# Fitting a nanobody to a Micrococcales ester cyclase

The starting design is a 121-residue nanobody that sits against an ester cyclase from Micrococcales, mainly through its CDR3 loop. Every structure and binding outcome here is computed, and none comes from an experiment.

Target: METAEKAVVRRFYEIAGRPEDLDEVVAPDLKGHAGAGSDLAELKASLASFLVPFPDLTPELRYLVQEDDLVSVWLTYTATHQADFAGVPASGRRVKFAEWDLMRVRDGKIVEITQYCDLFTIMSQIGALPTAAPA

Starting binder: QVQLVESGGGSVQAGGSLRLSCAASGYTVLIDKMAWFRQAPGKGDERVAVINYDGSYINYADSVKGRFTISQDNAKNTVYLQMNSLKPEDTALYYCASSGYGMFSLGYDNWGQGTQVTVSS

The predicted pose of the binder on its target:
């Protein structure tokens, strides 16, 4: 049987395409792993900005692992590159990339998020890797 | 990788101004956000300002609102912190950090070594 914490985390990914609705599952004083000053408004801004070039972004959750109030998620995303991203004009290319997220859930709300997103894979797939660095 | 180098620190009398710079080099194409943090003696780190690449998100700590202004020159991969009306409480090591693109990226991947700001009364 799935825990209430895992259900909140699944719901987060279901509604992430609508950043205005994140209040349903995310606490307003959300904390990032590495620093002070994170909040729900910053998360909404980051997500809204990412959805401009990738409006059809689709998660596929692979694993959810839980200990206490922490849920670790491994997933893949797919999307189509449809607008400027990191200075790269829309390419029309499909992207598929991995993501790892760690979320703490308290009282039905996500209160902490740590994310690792494979940005190099995205840049490679849209044809925009920087020139080779010196060895 | 990405290297961040701060400059512009120093000593100033209360009420004075300083402008800090943070220059990014290396694989900077993946940088979306840059932020200024400070650490005062005996206190934890505080994010004082953040700006994203297209300028659509800017935020300040309450302790510095109206006095500090973050800005950027993307052609130079540089962010600035204009610090006005400085107070002794602003004395700290100031350092910058950068974060890559990501829809939920609330952490920072690269950190500078910092520049000291000292405000005397």
């Amino acid at each position: 049987m799935e825990t209430a914490e895992k259900a909140v985390v699944r719901r987060f990914y279901e509604i992430a395409g609508r950043p205005e609705d994140l209040d349903e599952v995310v606490a307003p004083d959300l904390k990032g792993h590495a620093g002070a000053g994170s909040d729900l408004a910053e998360l909404k801004a980051s997500l809204a900005s990412f959805l401009v070039p990738f409006p059809d972004l689709t998660p596929e959750l692979r694993y959810l692992v839980q200990e206490d109030d922490l849920v670790s998620v491994w997933l893949t995303y797919t999307a189509t590159h449809q607008a400027d991203f990191a200075g790269v004009p829309a390419s029309g290319r499909r992207v598929k990339f991995a993501e790892w997220d760690l979320m703490r859930v308290r009282d039905g709300k996500i209160v902490e998020i740590t994310q690792y997103c494979d940005l190099f894979t995205i840049m490679s797939q849209i044809g925009a890797l920087p020139t080779a660095a010196p060895a | 990788q990405v290297q961040l180098v701060e400059s512009g620190g120093g000593s100033v009398q209360a009420g004075g101004s300083l402008r800090l710079s943070c220059a990014a080099s290396g694989y900077t194409v993946l940088i979306d956000k840059m932020a200024w943090f400070r650490q005062a003696p005996g206190k934890g780190d505080e994010r004082v300002a953040v700006i994203n690449y297209d300028g659509s998100y800017i935020n300040y700590a309450d302790s510095v609102k109206g006095r500090f202004t973050i800005s950027q020159d993307n052609a130079k991969n540089t962010v600035y912190l204009q610090m006005n009306s400085l107070k002794p409480e602003d004395t700290a090591l100031y350092y910058c950090a950068s974060s890559g693109y990501g829809m939920f990226s609330l952490g920072y991947d690269n950190w500078g070594q910092g520049t000291q700001v000292t405000v005397s009364s």

Numbering is sequential along each chain and follows no antibody scheme. In CDR3, binder Met103 lies against target Leu47, Phe50, Leu57 and Tyr77, while binder Phe104 reaches target Phe12 and Leu43. Outside that loop, binder Lys33 and Arg47 form salt bridges with target Glu42. Each variant is made from the best design so far, called the parent sequence.

## 1. Tyr27 to Leu, Gly102 to Pro

Binder Tyr27 rests on target Pro130, and Gly102 grazes target Ser46. If built, would this variant outbind the parent sequence?

Prediction: Probably not; they would be about even, so the parent stays.

The pose shifts. Pro102 meets target His33 and Ser46, while Leu27 has no steady partner. Gains and losses may cancel.

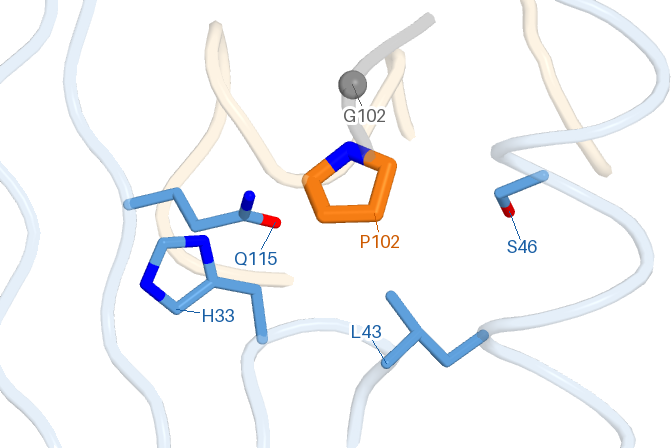
Gly102 to Pro near target His33 and Ser46, with the old binder overlaid on the new pose, the old residue gray, the new orange and target residues blue. The close-ups each come from a single predicted structure, whose polar contacts are dashed; the text counts only contacts that most of the models share.

## 2. Tyr57 to Leu, Asn59 to Arg, Gly107 to Arg

Binder Tyr57 lies against target Glu42 and Ala45, Asn59 brushes target Asp39, and Gly107 has no steady contact. How do these mutations look for binding?

Prediction: Unremarkable, with binding about unchanged. They are not kept.

Leu57 retains only target Glu42. Arg59 forms a salt bridge with target Asp39, and Arg107 reaches target His33 and Tyr116, perhaps compensating for the lost ring.

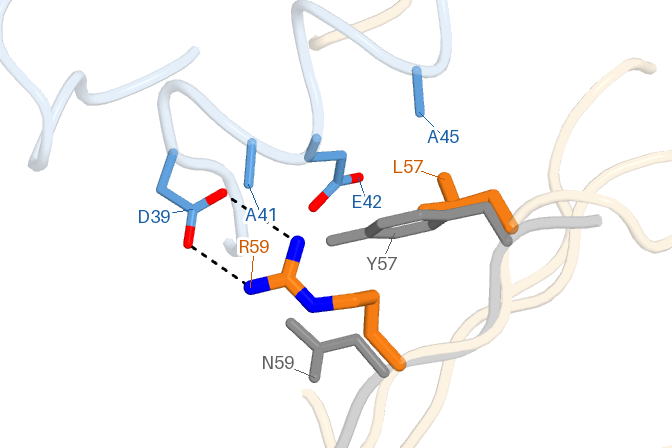
Tyr57 to Leu and Asn59 to Arg beside target Asp39, Glu42 and Ala45.

## 3. Tyr27 to Trp, Val29 to Glu, Leu106 to Trp

Binder Tyr27 and Val29 touch target Pro130, and Leu106 nestles against target Leu30, Gly32 and Glu42. Claim: variant and parent bind about equally. True or false?

Prediction: False; the variant binds worse.

Trp27 adds target Met123, but the pose shifts, and Glu29 and Trp106 only skim the surface. Tryptophan may be too bulky for the site leucine fills.

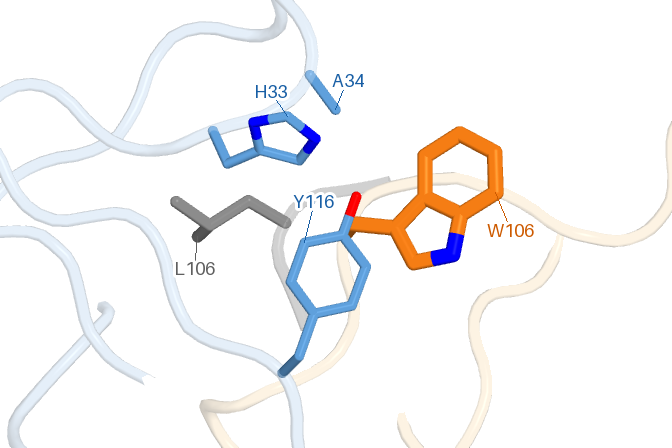
Leu106 to Trp near target His33, Ala34 and Tyr116, with the old binder overlaid on the new pose.

## 4. Tyr27 to Ser, Tyr101 to Ile, Met103 to Ser

Binder Tyr27 touches target Pro130, Tyr101 covers target Phe85, Ala86 and Leu119, and Met103 occupies the patch around target Phe50. Do these mutations make the binder stickier?

Prediction: No, about equally sticky. The parent stays.

Ser27 and Ser103 make little or no contact, and Ile101 keeps only target Phe85. The shifted pose may compensate through hydrogen bonds from binder Asp32 to target Ser46 and from binder Gly102 to target Cys117.

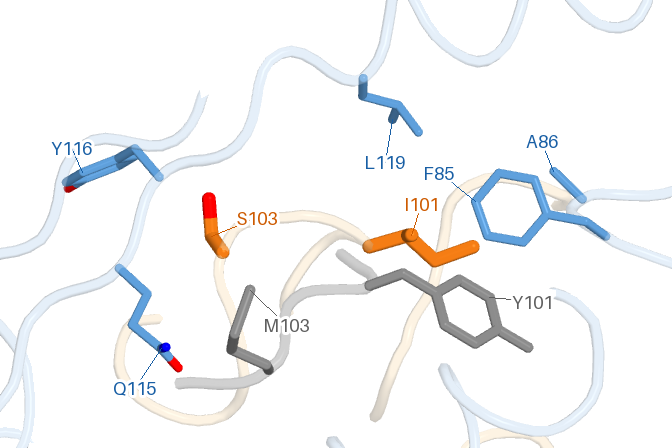
Met103 to Ser and Tyr101 to Ile near target Phe85 and Gln115, with the old binder overlaid on the new pose.

## 5. Met103 to Pro, Phe104 to Leu, Ser105 to Ala

Binder Met103 and Phe104 sit against hydrophobic target residues including Phe50 and Phe12, while the Ser105 backbone hydrogen-bonds to target Gln115. True or false: this variant no longer binds as well as the parent sequence.

Prediction: False; it binds better and becomes the parent.

Pro103 meets target Phe50, Tyr77 and Glu99, keeping the backbone bond to target Leu47. Leu104 adds target Ile113, and Ala105 adds a backbone bond to target Ser46. A stiffer, better-fitting loop is plausible, though no single mutation can take the credit.

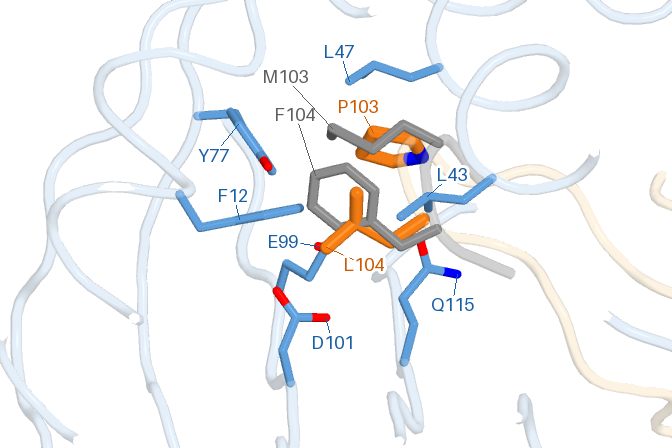
Phe104 to Leu and Met103 to Pro among target Phe12, Leu43, Leu47 and Tyr77.

## 6. Tyr27 to Ile, Lys33 to Arg, Tyr57 to His

Binder Tyr27 touches target Phe120 and Pro130, Lys33 pairs with target Glu42, and Tyr57 covers target Glu42 and Ala45. Would this variant beat the parent sequence?

Prediction: Probably not; it would fall far short.

Ile27 keeps target Phe120, but Arg33 loses the salt bridge and His57 has no steady contact. A loosened hold around target Glu42 is a likely cause.

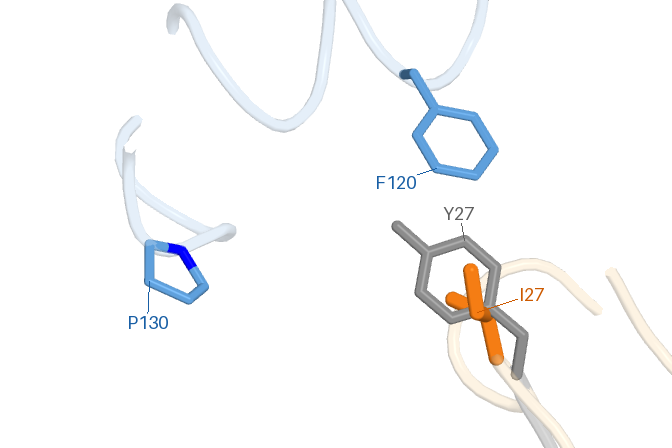
Tyr27 to Ile beside target Phe120 and Pro130.

## 7. Ser99 to Gly, Gly100 to Tyr

Neither binder residue touches the target steadily. How does this pair look for binding?

Prediction: Promising; binding improves, and both mutations join the parent sequence.

Tyr100 settles against target Leu119, while Gly99 still has no partner. The ring probably buries more hydrophobic surface, although the glycine may also help the loop adjust.

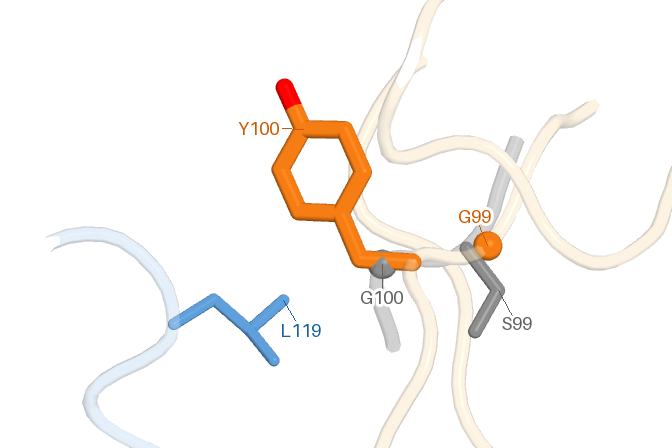
Gly100 to Tyr and Ser99 to Gly, with target Leu119.

## 8. Tyr101 to Thr, Ala105 to Ser, Leu106 to Ser

Binder Tyr101 spans target Phe50, Phe85, Ala86 and Leu119. Ala105 bonds to target Ser46 and Gln115, and Leu106 lies against target Leu30 and Leu43. Claim: binding stays about equal. True or false?

Prediction: False; the variant binds far worse.

Thr101 keeps only target Phe85 and Leu119, Ser105 loses target Gln115, and Ser106 hardly reaches its neighbors. Small polar side chains probably leave the hydrophobic sites underfilled.

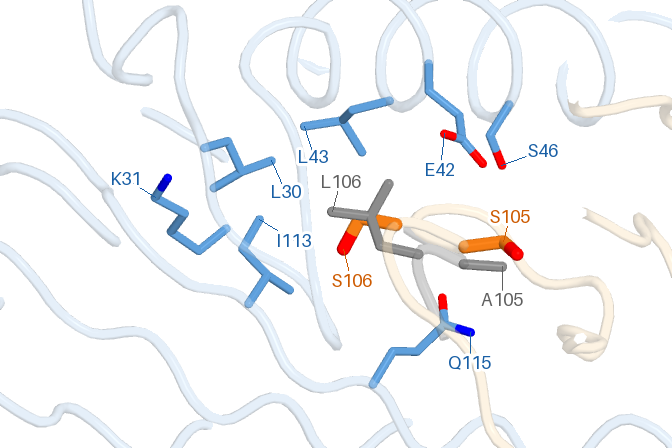
Leu106 to Ser and Ala105 to Ser near target Leu30, Leu43, Ser46 and Gln115.

## 9. Tyr27 to Phe, Tyr57 to Pro, Gly102 to Ser

Binder Tyr27 touches target Phe120 and Pro130. Tyr57 hydrogen-bonds to target Asp39 and lies along the adjoining helix, and the Gly102 backbone bonds to target Ser46. Is this variant stickier?

Prediction: No, much less sticky.

Phe27 and Pro57 lose steady contact. Ser102 bonds to target Gln115, but binder Pro103 loses its backbone bonds to target Ser46 and Leu47. Both CDR2 and CDR3 may be paying a price.

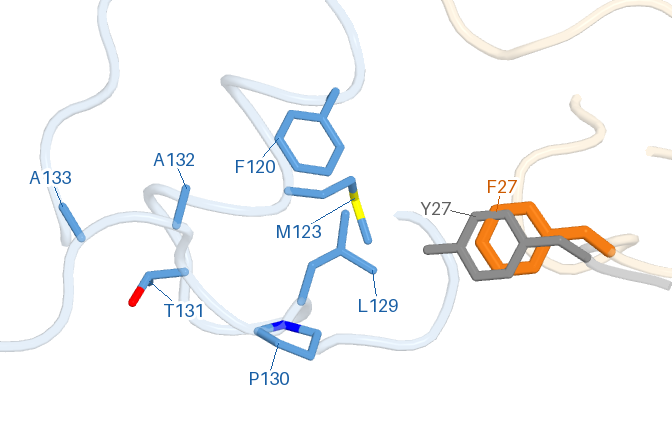
Tyr27 to Phe near target Phe120, Met123 and Pro130.

## 10. Asp32 to Ala, Met34 to Thr, Asp109 to Gln

Binder Asp32 grazes target Ser49, and the other two have no steady contact. True or false: these mutations leave binding weaker than the parent's.

Prediction: False; binding is stronger, and this becomes the parent sequence.

None of the new residues contacts the target steadily. Binder Asp54 gains a hydrogen bond to target Ser49, while Ala105 loses one to target Gln115. These contacts do not clearly explain the gain.

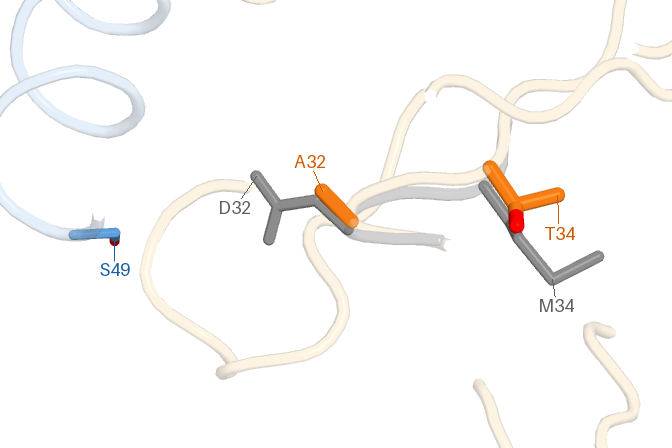
Asp32 to Ala and Met34 to Thr, with target Ser49.

## 11. Tyr101 to Arg, Leu104 to Ile, Tyr108 to Trp

Binder Tyr101 covers target Phe85, Ala86 and Leu119; Leu104 meets target Phe12, Leu43, Ile113 and Gln115; Tyr108 brushes target His33. If built, would this variant outbind its parent?

Prediction: Probably not; it would fall short.

Arg101 and Ile104 keep those neighbors, and Trp108 reaches target Ala36. However, backbone bonds from binder 104 to target Gln115 and from binder 103 to target Leu47 disappear. Isoleucine branches close to the backbone and may distort the loop.

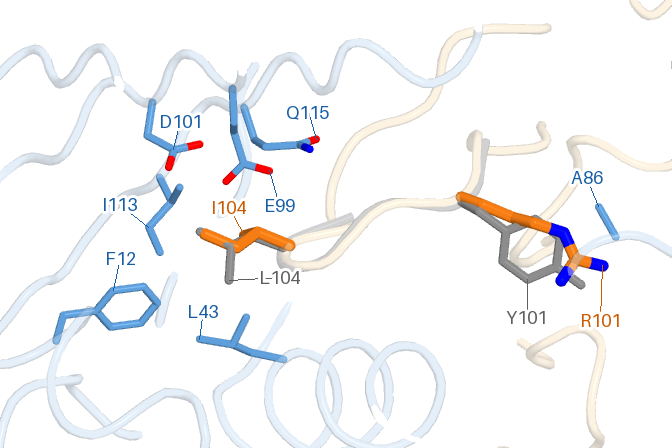
Leu104 to Ile and Tyr101 to Arg near target Phe12, Ala86 and Gln115.

## 12. Tyr27 to Ile, Leu30 to Val, Leu104 to Gly

Binder Tyr27 touches target Pro130, binder Leu30 spans target Leu119 and Met123, and Leu104 fills the site beside target Phe12. How does this set look for binding?

Prediction: Poor; binding deteriorates sharply.

Ile27 loses contact, Val30 keeps only target Leu119, and Gly104 scarcely touches anything. Removing the side chain at 104 probably leaves a cavity and loosens the loop.

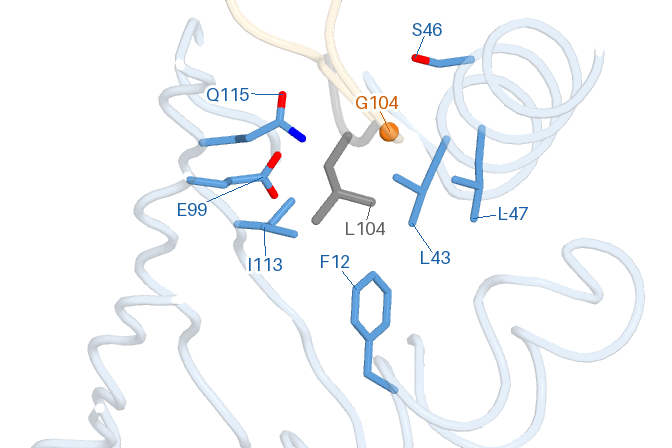
Leu104 to Gly among target Phe12, Leu43 and Ile113.

## 13. Tyr27 to His, Pro103 to Val, Leu104 to Phe

Binder Tyr27 rests on target Pro130. Besides packing, Pro103 makes backbone bonds to target Ser46 and Leu47, and Leu104 makes one to target Gln115. Claim: variant and parent bind about equally. True or false?

Prediction: False; the variant binds worse.

His27 loses contact. Val103 and Phe104 still occupy their sites but lose those backbone bonds, suggesting that loop shape matters alongside hydrophobicity in this pose.

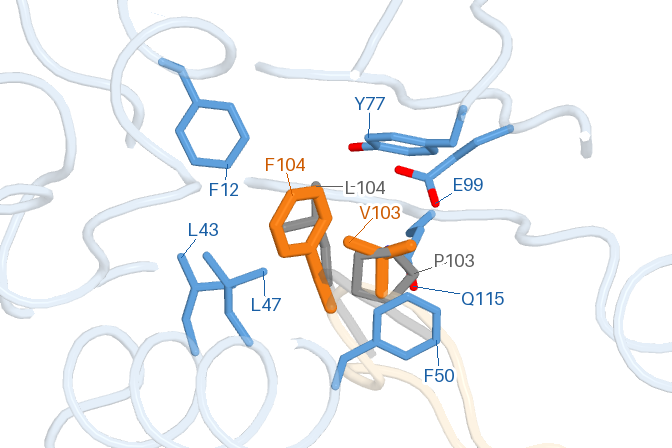
Pro103 to Val and Leu104 to Phe among target Phe12, Leu47, Phe50 and Tyr77.

## 14. Tyr57 to Phe, Ala105 to Ser

Binder Tyr57 hydrogen-bonds to target Asp39 and covers target Ala41, Glu42 and Ala45, while Ala105 bonds to target Ser46. Does this pair make the binder stickier?

Prediction: No, less sticky.

Phe57 keeps the packing but loses the hydrogen bond, whereas Ser105 keeps its backbone bond. The missing tyrosine hydroxyl is the likelier cause, though serine may contribute.

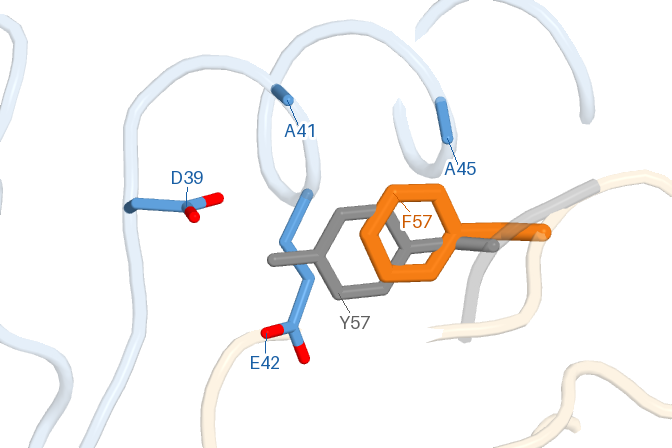
Tyr57 to Phe beside target Asp39, Ala41, Glu42 and Ala45.

## 15. Leu30 to Phe, Leu106 to Gln, Gly107 to His

Binder Leu30 touches target Leu119 and Met123, Leu106 lies against target Leu30, Gly32, Glu42 and Leu43, and Gly107 grazes target His33. True or false: this variant no longer matches its parent at binding.

Prediction: True; it binds far less well.

Phe30 keeps the same partners, and His107 makes only glancing contact. Gln106 hydrogen-bonds to target Ser38 and Gln115 but leaves target Leu30 and Gly32, while binder Gly102 and Pro103 lose their bonds to target Ser46. The new polar contacts seem a poor substitute for leucine's fit.

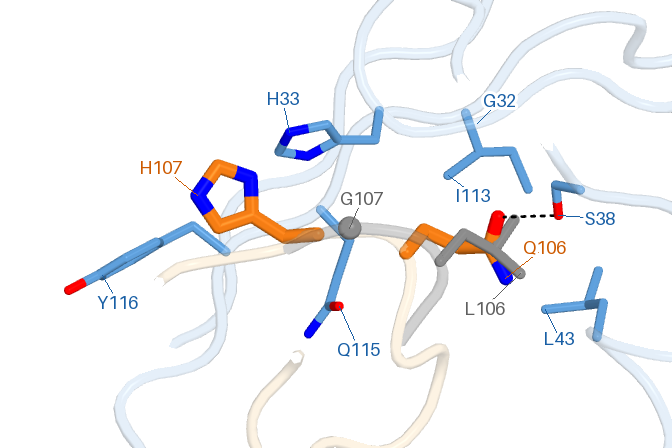
Leu106 to Gln and Gly107 to His near target His33, Ser38 and Gln115.

## What this target wants

The best design is variant 10, which also carries the mutations of variants 5 and 7. It is predicted to bind far better than the starting design, with a confidently modelled interface.

Final binder: QVQLVESGGGSVQAGGSLRLSCAASGYTVLIAKTAWFRQAPGKGDERVAVINYDGSYINYADSVKGRFTISQDNAKNTVYLQMNSLKPEDTALYYCASGYYGPLALGYQNWGQGTQVTVSS

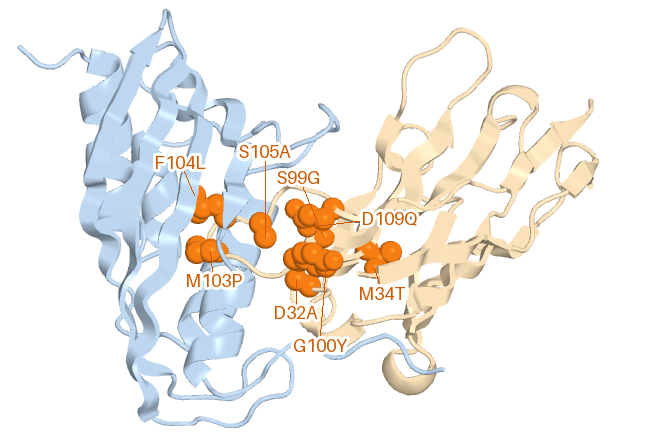
The final complex, with the target pale blue, the binder pale orange and side chains that differ from the start as orange spheres.

The predictions favor a hydrophobic CDR3 whose backbone can hydrogen-bond to target Ser46, Leu47 and Gln115. Binder Pro103 sits against target Phe50 and Tyr77, Leu104 against target Phe12 and Ile113, and Leu106 against target Leu30 and Leu43, with small residues at binder 102 and 105. Tyrosines at binder 100 and 101 together cover target Leu119, Phe85 and Ala86.

Outside CDR3, they favor partners for the target's acidic residues: binder Lys33 and Arg47 for target Glu42, and binder Tyr57 and Asn59 for target Asp39. Binder position 27 seems less demanding, since two variants lose its contact with little predicted change.

They disfavor glycine, isoleucine or phenylalanine at binder 104, bulky or polar residues at 106, and giving up the contacts of Tyr57 without compensation. Because every variant combines mutations, each of these single-position preferences remains an inference.